User: The target is a YggT family protein from Bacillales.

Target sequence: MGSTILQFGQYIFDVYYWLILIAIFGSWFPQFQSSKVGVWVYKLVEPYLNLFRRFIPPLGAIDFSPIIALFAFRFLRGFALEGLRQSLNMIGA

Starting antibody Fv, numbered sequentially along each chain: VH: QVQLQQSGAELVRPGTSVKMSCKAAGYFFLMYDIGWIKQRPGHGLEWIGDISPLYGATNYNEKFKVKATLTADTSSVTAYMQLSSLTSEDSAIYYCTRGYHGIIDYWGQGTLVTVSA VL: DIVMTQSPSSLAMSVGQKVTLSCKSSQSLLNNGFGTNVLAWYQQKPGQSPKMLVYFISLRYSGVPDRFIGSGSGTDFTLTISSVQAEDLADYFCQQADDDTTTFGAGTKLELK

Modelled complex:
């Protein structure tokens, strides 16, 4: 039970990580940005990316905040999954 | 390079409506708001409102809420502003802008609207 | 709403002189990130669209010369041009912005003597 829940959590984080990558690379392609698929990708990742744009100004020609957000996501994934693992152990799962 | 290309000057009669466009290029159109600013000679700059192209959400200055309507078309990468019930007070240059939380780093070239009887 | 008051309304200067433009807000500006009440400065040359000079009170926008110095806190803000050049002749506007509203000052016209 606990192992399956942990694997599901890993897949959710990995899928979101790939969505962030797709958004970053997709920003170089105008056809992607104007497509329905592109709009949905940006809607899914915008809340997370926006947390970093508050402190890393997206002003000027280059927005560096997605790069910082991408690195931060790796650490967040690690802490969140370790917390999940410990919580599952506490309840005997 | 970031570009905001606005539609051409308009000469219109009172009581009519006008719709102007702002075509964006060279940046993440979906990740920035498009704003609209009015400038009359001697009156400085007035904020009309903003639109989020990603969500279609609008935020209006209360002064312009009845006067202006903001829309965006993600497929054409273009934002629009329509001004209704035009009066001589609406004669101005109207700028579209790229902004983030109200801070503006790129401005269009402006659309001159002249309302004459 | 927050009212932004600029002074002087116009100023004539010679090239090389130091210029200080004032902007006062009707309320204290927190200015500690996007979404709070932040302050910016814009330059508009005759026949051109405005251009950003400074945001977050004192941060120069990309490509803005070092002679443009923003400072201030609370309700009192200044833009200083340490050595005015001929190309600096323009109108200067301060702006207060947050997520809900944006307010501009009336502007200061800088002219060459």

Model: Every structure and outcome here reflects a prediction model's view of the interface, not a lab measurement.

User: Does heavy-chain I103Y improve predicted binding?

Model: No, it makes predicted binding worse. In CDR-H3, I103 rests against target L59. With tyrosine the model cannot place the antibody reliably, perhaps because the ring is too bulky here. The starting design remains the parent, the best so far, on which each round builds.

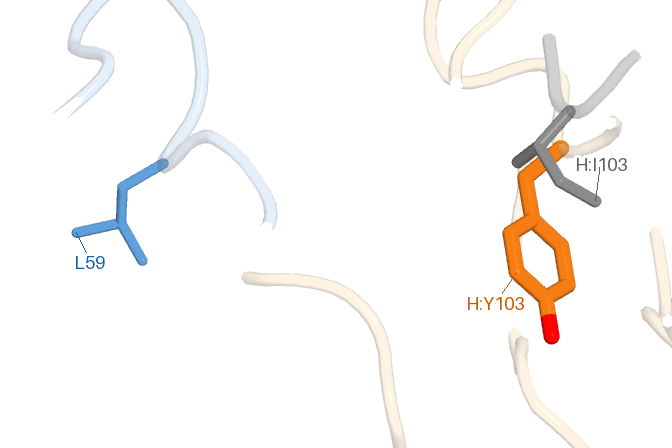
Heavy-chain I103Y near target L59, with the old side chain gray, the new one orange and target residues blue. Here and below, any dashes link polar atoms that lie close in one sampled model; the discussion ignores those that don't recur across predictions.

User: Rate heavy-chain I103L: helps, hurts, or neutral?

Model: Neutral, as predicted. Leucine keeps the contact with target L59, and light-chain F56 picks up target P57. A similarly sized aliphatic side chain seems to serve equally well. The parent keeps I103.

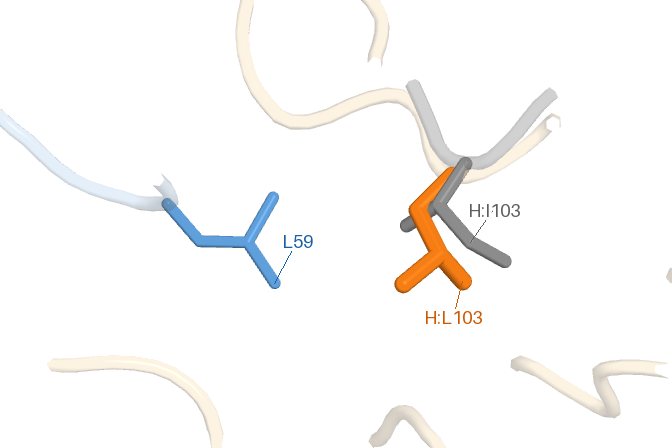
Heavy-chain I103L beside target L59.

User: What is the predicted consequence of heavy-chain F28L?

Model: Improvement. In CDR-H1, F28 touches target S27, while leucine also reaches Q33 and Y42. Light-chain F56 gains target P57, although heavy-chain F29 loses its backbone hydrogen bond to target Q33. The smaller side chain may settle in more easily. This becomes the parent.

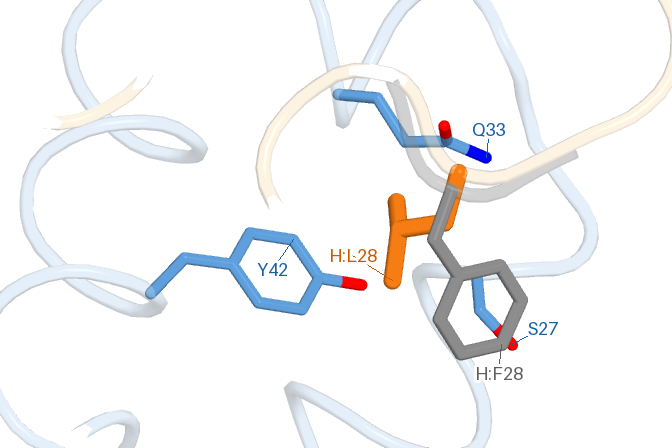
Heavy-chain F28L with target S27, Q33 and Y42.

User: If we introduce heavy-chain Y32L, should we expect the binder to improve?

Model: No, expect a large decline. This CDR-H1 tyrosine lies against target P58 and hydrogen-bonds to its backbone. Leucine leaves the binding mode uncertain, plausibly because it offers neither a flat ring for the proline nor a hydroxyl. Y32 stays.

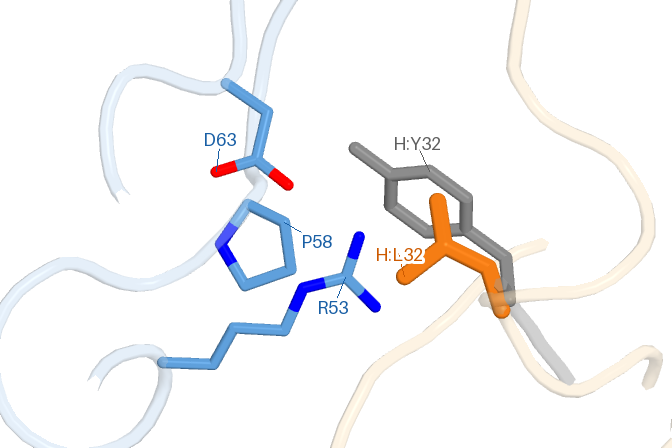
Heavy-chain Y32L with target R53, P58 and D63.

User: Does heavy-chain R98Y improve predicted binding?

Model: No, the prediction is far worse. R98, in CDR-H3, hydrogen-bonds to the backbone of target G60, and the variant has no dependable placement. A rigid tyrosine probably cannot reproduce arginine's flexible reach to that backbone. R98 stays.

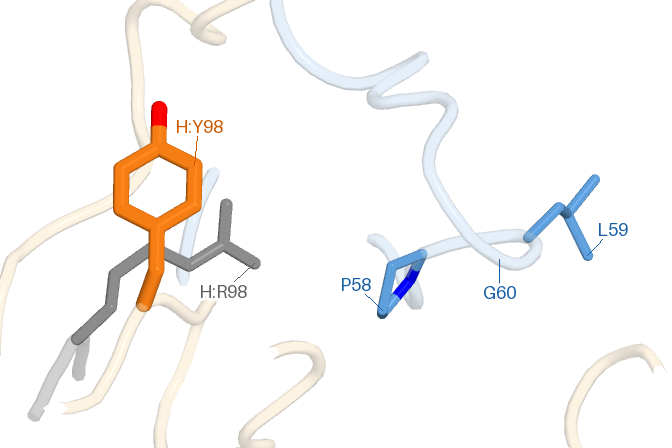
Heavy-chain R98Y with target P58, L59 and G60.

User: How does heavy-chain Y100M rate?

Model: It hurts predicted binding. Y100, in CDR-H3, hydrogen-bonds to target N50 and lies against R53 and P58, whereas methionine only grazes N50 and R53. Heavy-chain H101 picks up target N50 and R54, and heavy-chain F29 regains its bond to Q33, but light-chain Y61 loses target G60. The gains apparently cannot replace the ring and hydroxyl, so Y100 stays.

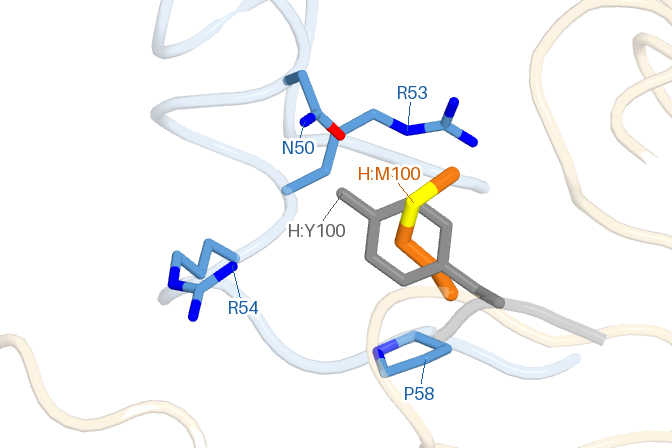
Heavy-chain Y100M with target N50, R53, R54 and P58.

User: What predicted effect does light-chain F56H have?

Model: None. F56, in CDR-L2, sits against target P57, which histidine hardly reaches. That contact seems to contribute little, and the parent is unchanged.

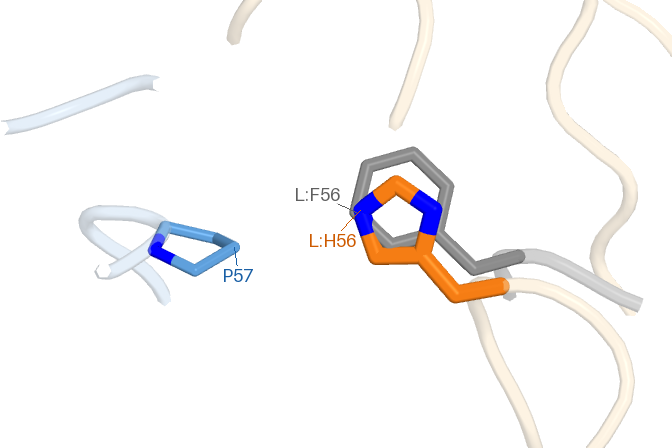
Light-chain F56H beside target P57.

User: Should we expect an improvement from heavy-chain L30Y?

Model: No, expect a steep decline. L30, in CDR-H1, nestles among target Q33, V39 and Y42. With tyrosine the model finds no convincing complex, suggesting that this largely hydrophobic spot has no room for the ring. L30 stays.

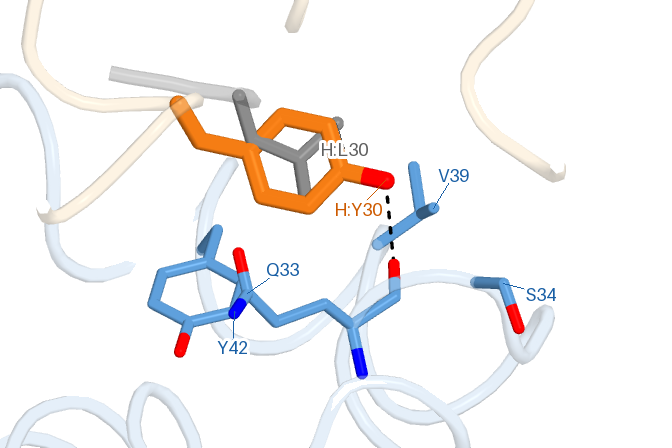
Heavy-chain L30Y with target Q33, S34, V39 and Y42.

User: Does light-chain F56Y improve predicted binding?

Model: No, the prediction is roughly neutral. Tyrosine meets target P57 as phenylalanine does, while light-chain F34 loses target R54. The added hydroxyl finds no evident partner, and the parent keeps F56.

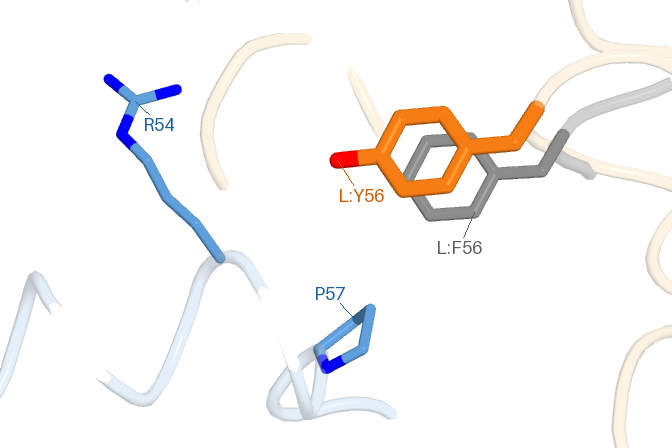
Light-chain F56Y with target R54 and P57.

User: Does light-chain Y55E help, hurt or make no difference?

Model: It hurts badly in the prediction. This framework tyrosine covers target L59, and with glutamate the docking becomes uncertain. A charged carboxylate is probably a poor neighbor for that leucine. Light-chain Y55 stays.

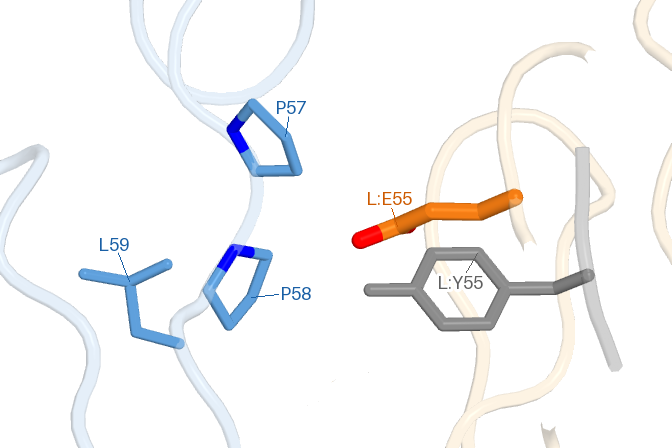
Light-chain Y55E with target P57, P58 and L59.

User: How would you sum up the prediction for heavy-chain D105Q?

Model: A large decline. D105, in CDR-H3, touches target L59 and hydrogen-bonds to the G60 backbone. Glutamine can also hydrogen-bond, yet yields no reliable arrangement, so aspartate's short reach or its charge may matter. D105 stays.

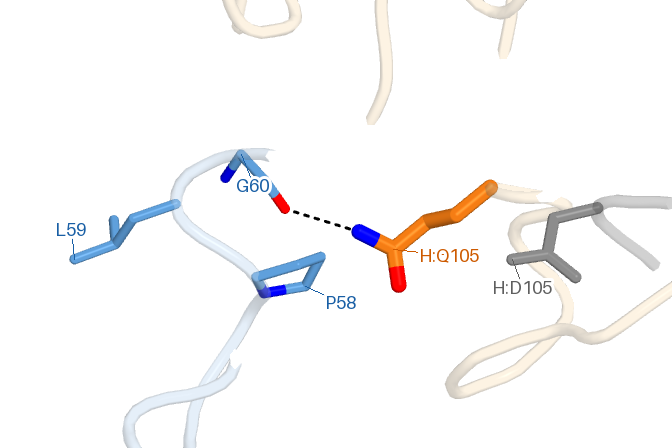
Heavy-chain D105Q with target P58, L59 and G60.

User: If we combine heavy-chain M31D, Y100D, H101G and D105V, should we expect improvement?

Model: No, expect a severe decline. In the parent, CDR-H1's M31 lies along target E46, L49 and R53, and its backbone hydrogen-bonds to R53. H101 only brushes target N50, while Y100 and D105 make the bonds already described. The variant cannot be placed with confidence. Aspartate near target E46 could be repelled, but no single change can be blamed. The parent stands.

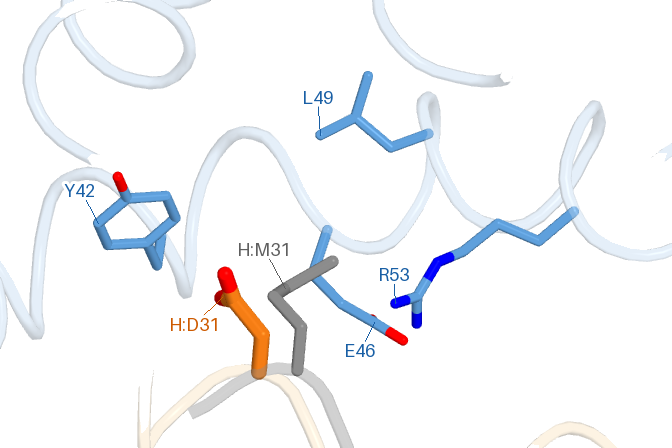
Heavy-chain M31D, with the variant laid onto the parent's pose, near target Y42, E46, L49 and R53.

User: Does light-chain G33Y improve predicted binding?

Model: Yes, predicted binding improves. The CDR-L1 glycine has no steady target contact. Tyrosine lies against target N50, R53 and R54, hydrogen-bonds to N50's side chain and the backbones of N50 and R54, and bonds to R54 through its own backbone. Light-chain N32 adds a backbone bond to target R54, and light-chain F34 gains P57. A ring with a polar tip appears well suited to this polar helical patch. This is the new parent.

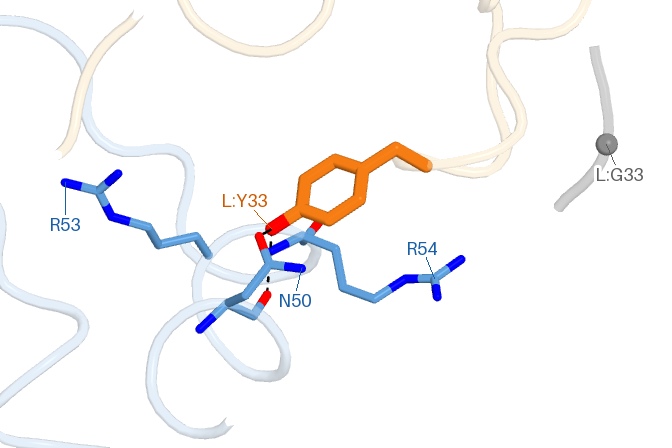
Light-chain G33Y, with the earlier binder laid onto the variant's pose, near target N50, R53 and R54.

User: How do heavy-chain L30Y and Y55G rate together with light-chain Y33N and F56G?

Model: They hurt predicted binding greatly, and no trustworthy complex emerges. Heavy-chain Y55, in CDR-H2, touches and hydrogen-bonds to target E46, which a glycine cannot do through a side chain. The light-chain rings facing target N50, R53, R54 and P57 also go. L30Y is already very damaging alone, so the other changes cannot be judged. None is kept.

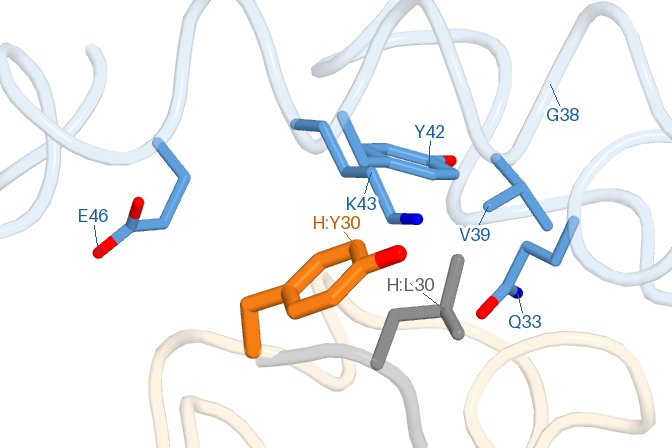
Heavy-chain L30Y with target Q33, G38, V39, Y42, K43 and E46.

User: Briefly, what is predicted for heavy-chain L30H, Y32W and L54F plus light-chain Y33L?

Model: A sharp decline, with the binding mode unresolved. Heavy-chain L54, in CDR-H2, normally fits against target Y42, K43 and E46. Larger rings there and at heavy-chain 30 and 32 may crowd the interface, while light-chain L33 lacks tyrosine's hydroxyl. These effects cannot be separated. The parent stands.

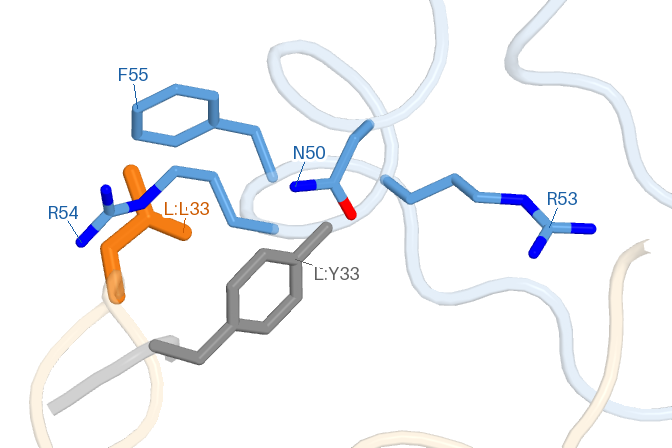
Light-chain Y33L, with the variant laid onto the parent's pose, near target N50, R53, R54 and F55.

User: Should we expect improvement from heavy-chain L28V with light-chain L29V, F34Y and F56M?

Model: Yes, improvement is expected. Heavy-chain V28 keeps target S27, Q33 and Y42. In the light chain, Y34 keeps target R54 and P57, position 29 still has no steady contact, and M56 only skims P57. Heavy-chain L30 loses target Q33, and light-chain Y61 loses G60. The contacts do not explain the gain, and no single change earns the credit. All four enter the parent.

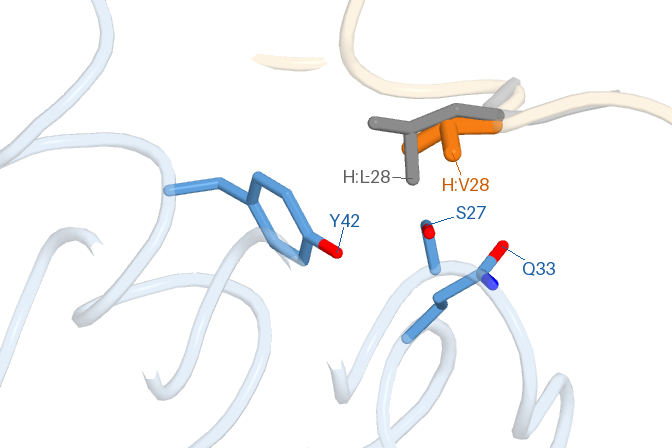
Heavy-chain L28V with target S27, Q33 and Y42.

User: Does light-chain Y61W improve predicted binding?

Model: No, the prediction is about level. In CDR-L2, tryptophan presses against target L59 and G60, which the tyrosine scarcely meets, but heavy-chain D105 loses L59. The gain and loss may cancel. Y61 stays.

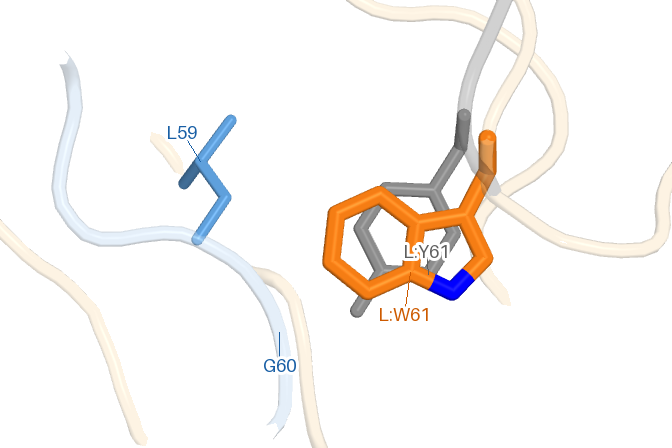
Light-chain Y61W with target L59 and G60.

User: Rate heavy-chain V28F, M31K and Y100F with light-chain Y33F.

Model: They hurt predicted binding greatly. Heavy-chain F28 keeps valine's contacts. K31 trades target Y42, E46, L49 and the backbone bond to R53 for P58 and a salt bridge with D63, while putting its positive charge against R53. Heavy-chain F100 and light-chain F33 keep their packing but lose their side-chain hydrogen bonds. Heavy-chain Y55 gains target K43, and light-chain Y61 gains L59 and G60. Repulsion and the missing hydroxyls are plausible causes, though neither is isolated. The parent stands.

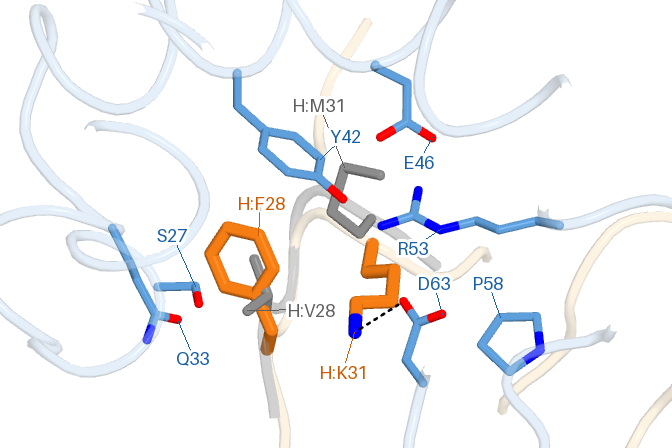
Heavy-chain M31K and V28F with target S27, Q33, Y42, E46, R53, P58 and D63.

User: Which design is best overall, and what does this target want from a binder?

Model: The best carries heavy-chain F28V and light-chain L29V, G33Y, F34Y and F56M. Its predicted binding is far better than the start's, with a confidently modelled interface.

Final sequence: VH: QVQLQQSGAELVRPGTSVKMSCKAAGYVFLMYDIGWIKQRPGHGLEWIGDISPLYGATNYNEKFKVKATLTADTSSVTAYMQLSSLTSEDSAIYYCTRGYHGIIDYWGQGTLVTVSA VL: DIVMTQSPSSLAMSVGQKVTLSCKSSQSVLNNYYGTNVLAWYQQKPGQSPKMLVYMISLRYSGVPDRFIGSGSGTDFTLTISSVQAEDLADYFCQQADDDTTTFGAGTKLELK

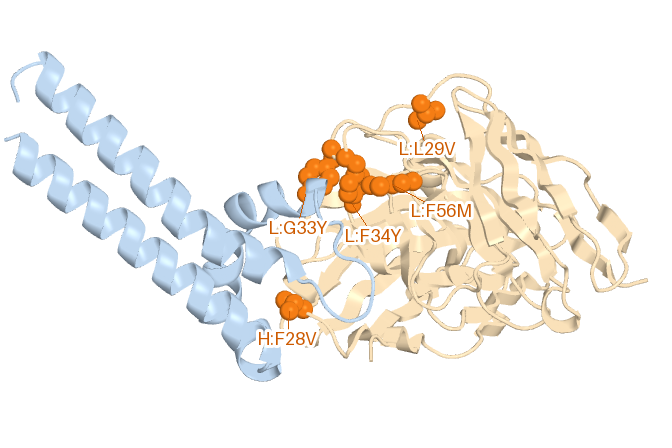
The whole final complex, with the target pale blue, the binder pale orange and side chains that differ from the start as orange spheres.

Against the target's helical surface from S27 to Y42, the predictions favor compact aliphatic side chains: leucine or valine at heavy-chain 28 and leucine at 30. Around target E46, the best design keeps heavy-chain M31, L54 and Y55, though none is tested alone.

At target N50, R53 and R54, they favor tyrosines at heavy-chain 100 and light-chain 33, which combine packing with hydrogen bonds.

Along the target's P58 to G60 loop, they favor heavy-chain Y32, R98 and D105 for bonds to the backbone, with light-chain Y55 and isoleucine or leucine at heavy-chain 103 covering L59. Light-chain 56 and 61 appear more tolerant.

The predictions argue against tyrosine at heavy-chain 30 or 103, glutamate at light-chain 55 and replacing the residues that bond to the loop's backbone. More tentatively, they disfavor a charge at heavy-chain 31 and stripping the hydroxyls that face target N50.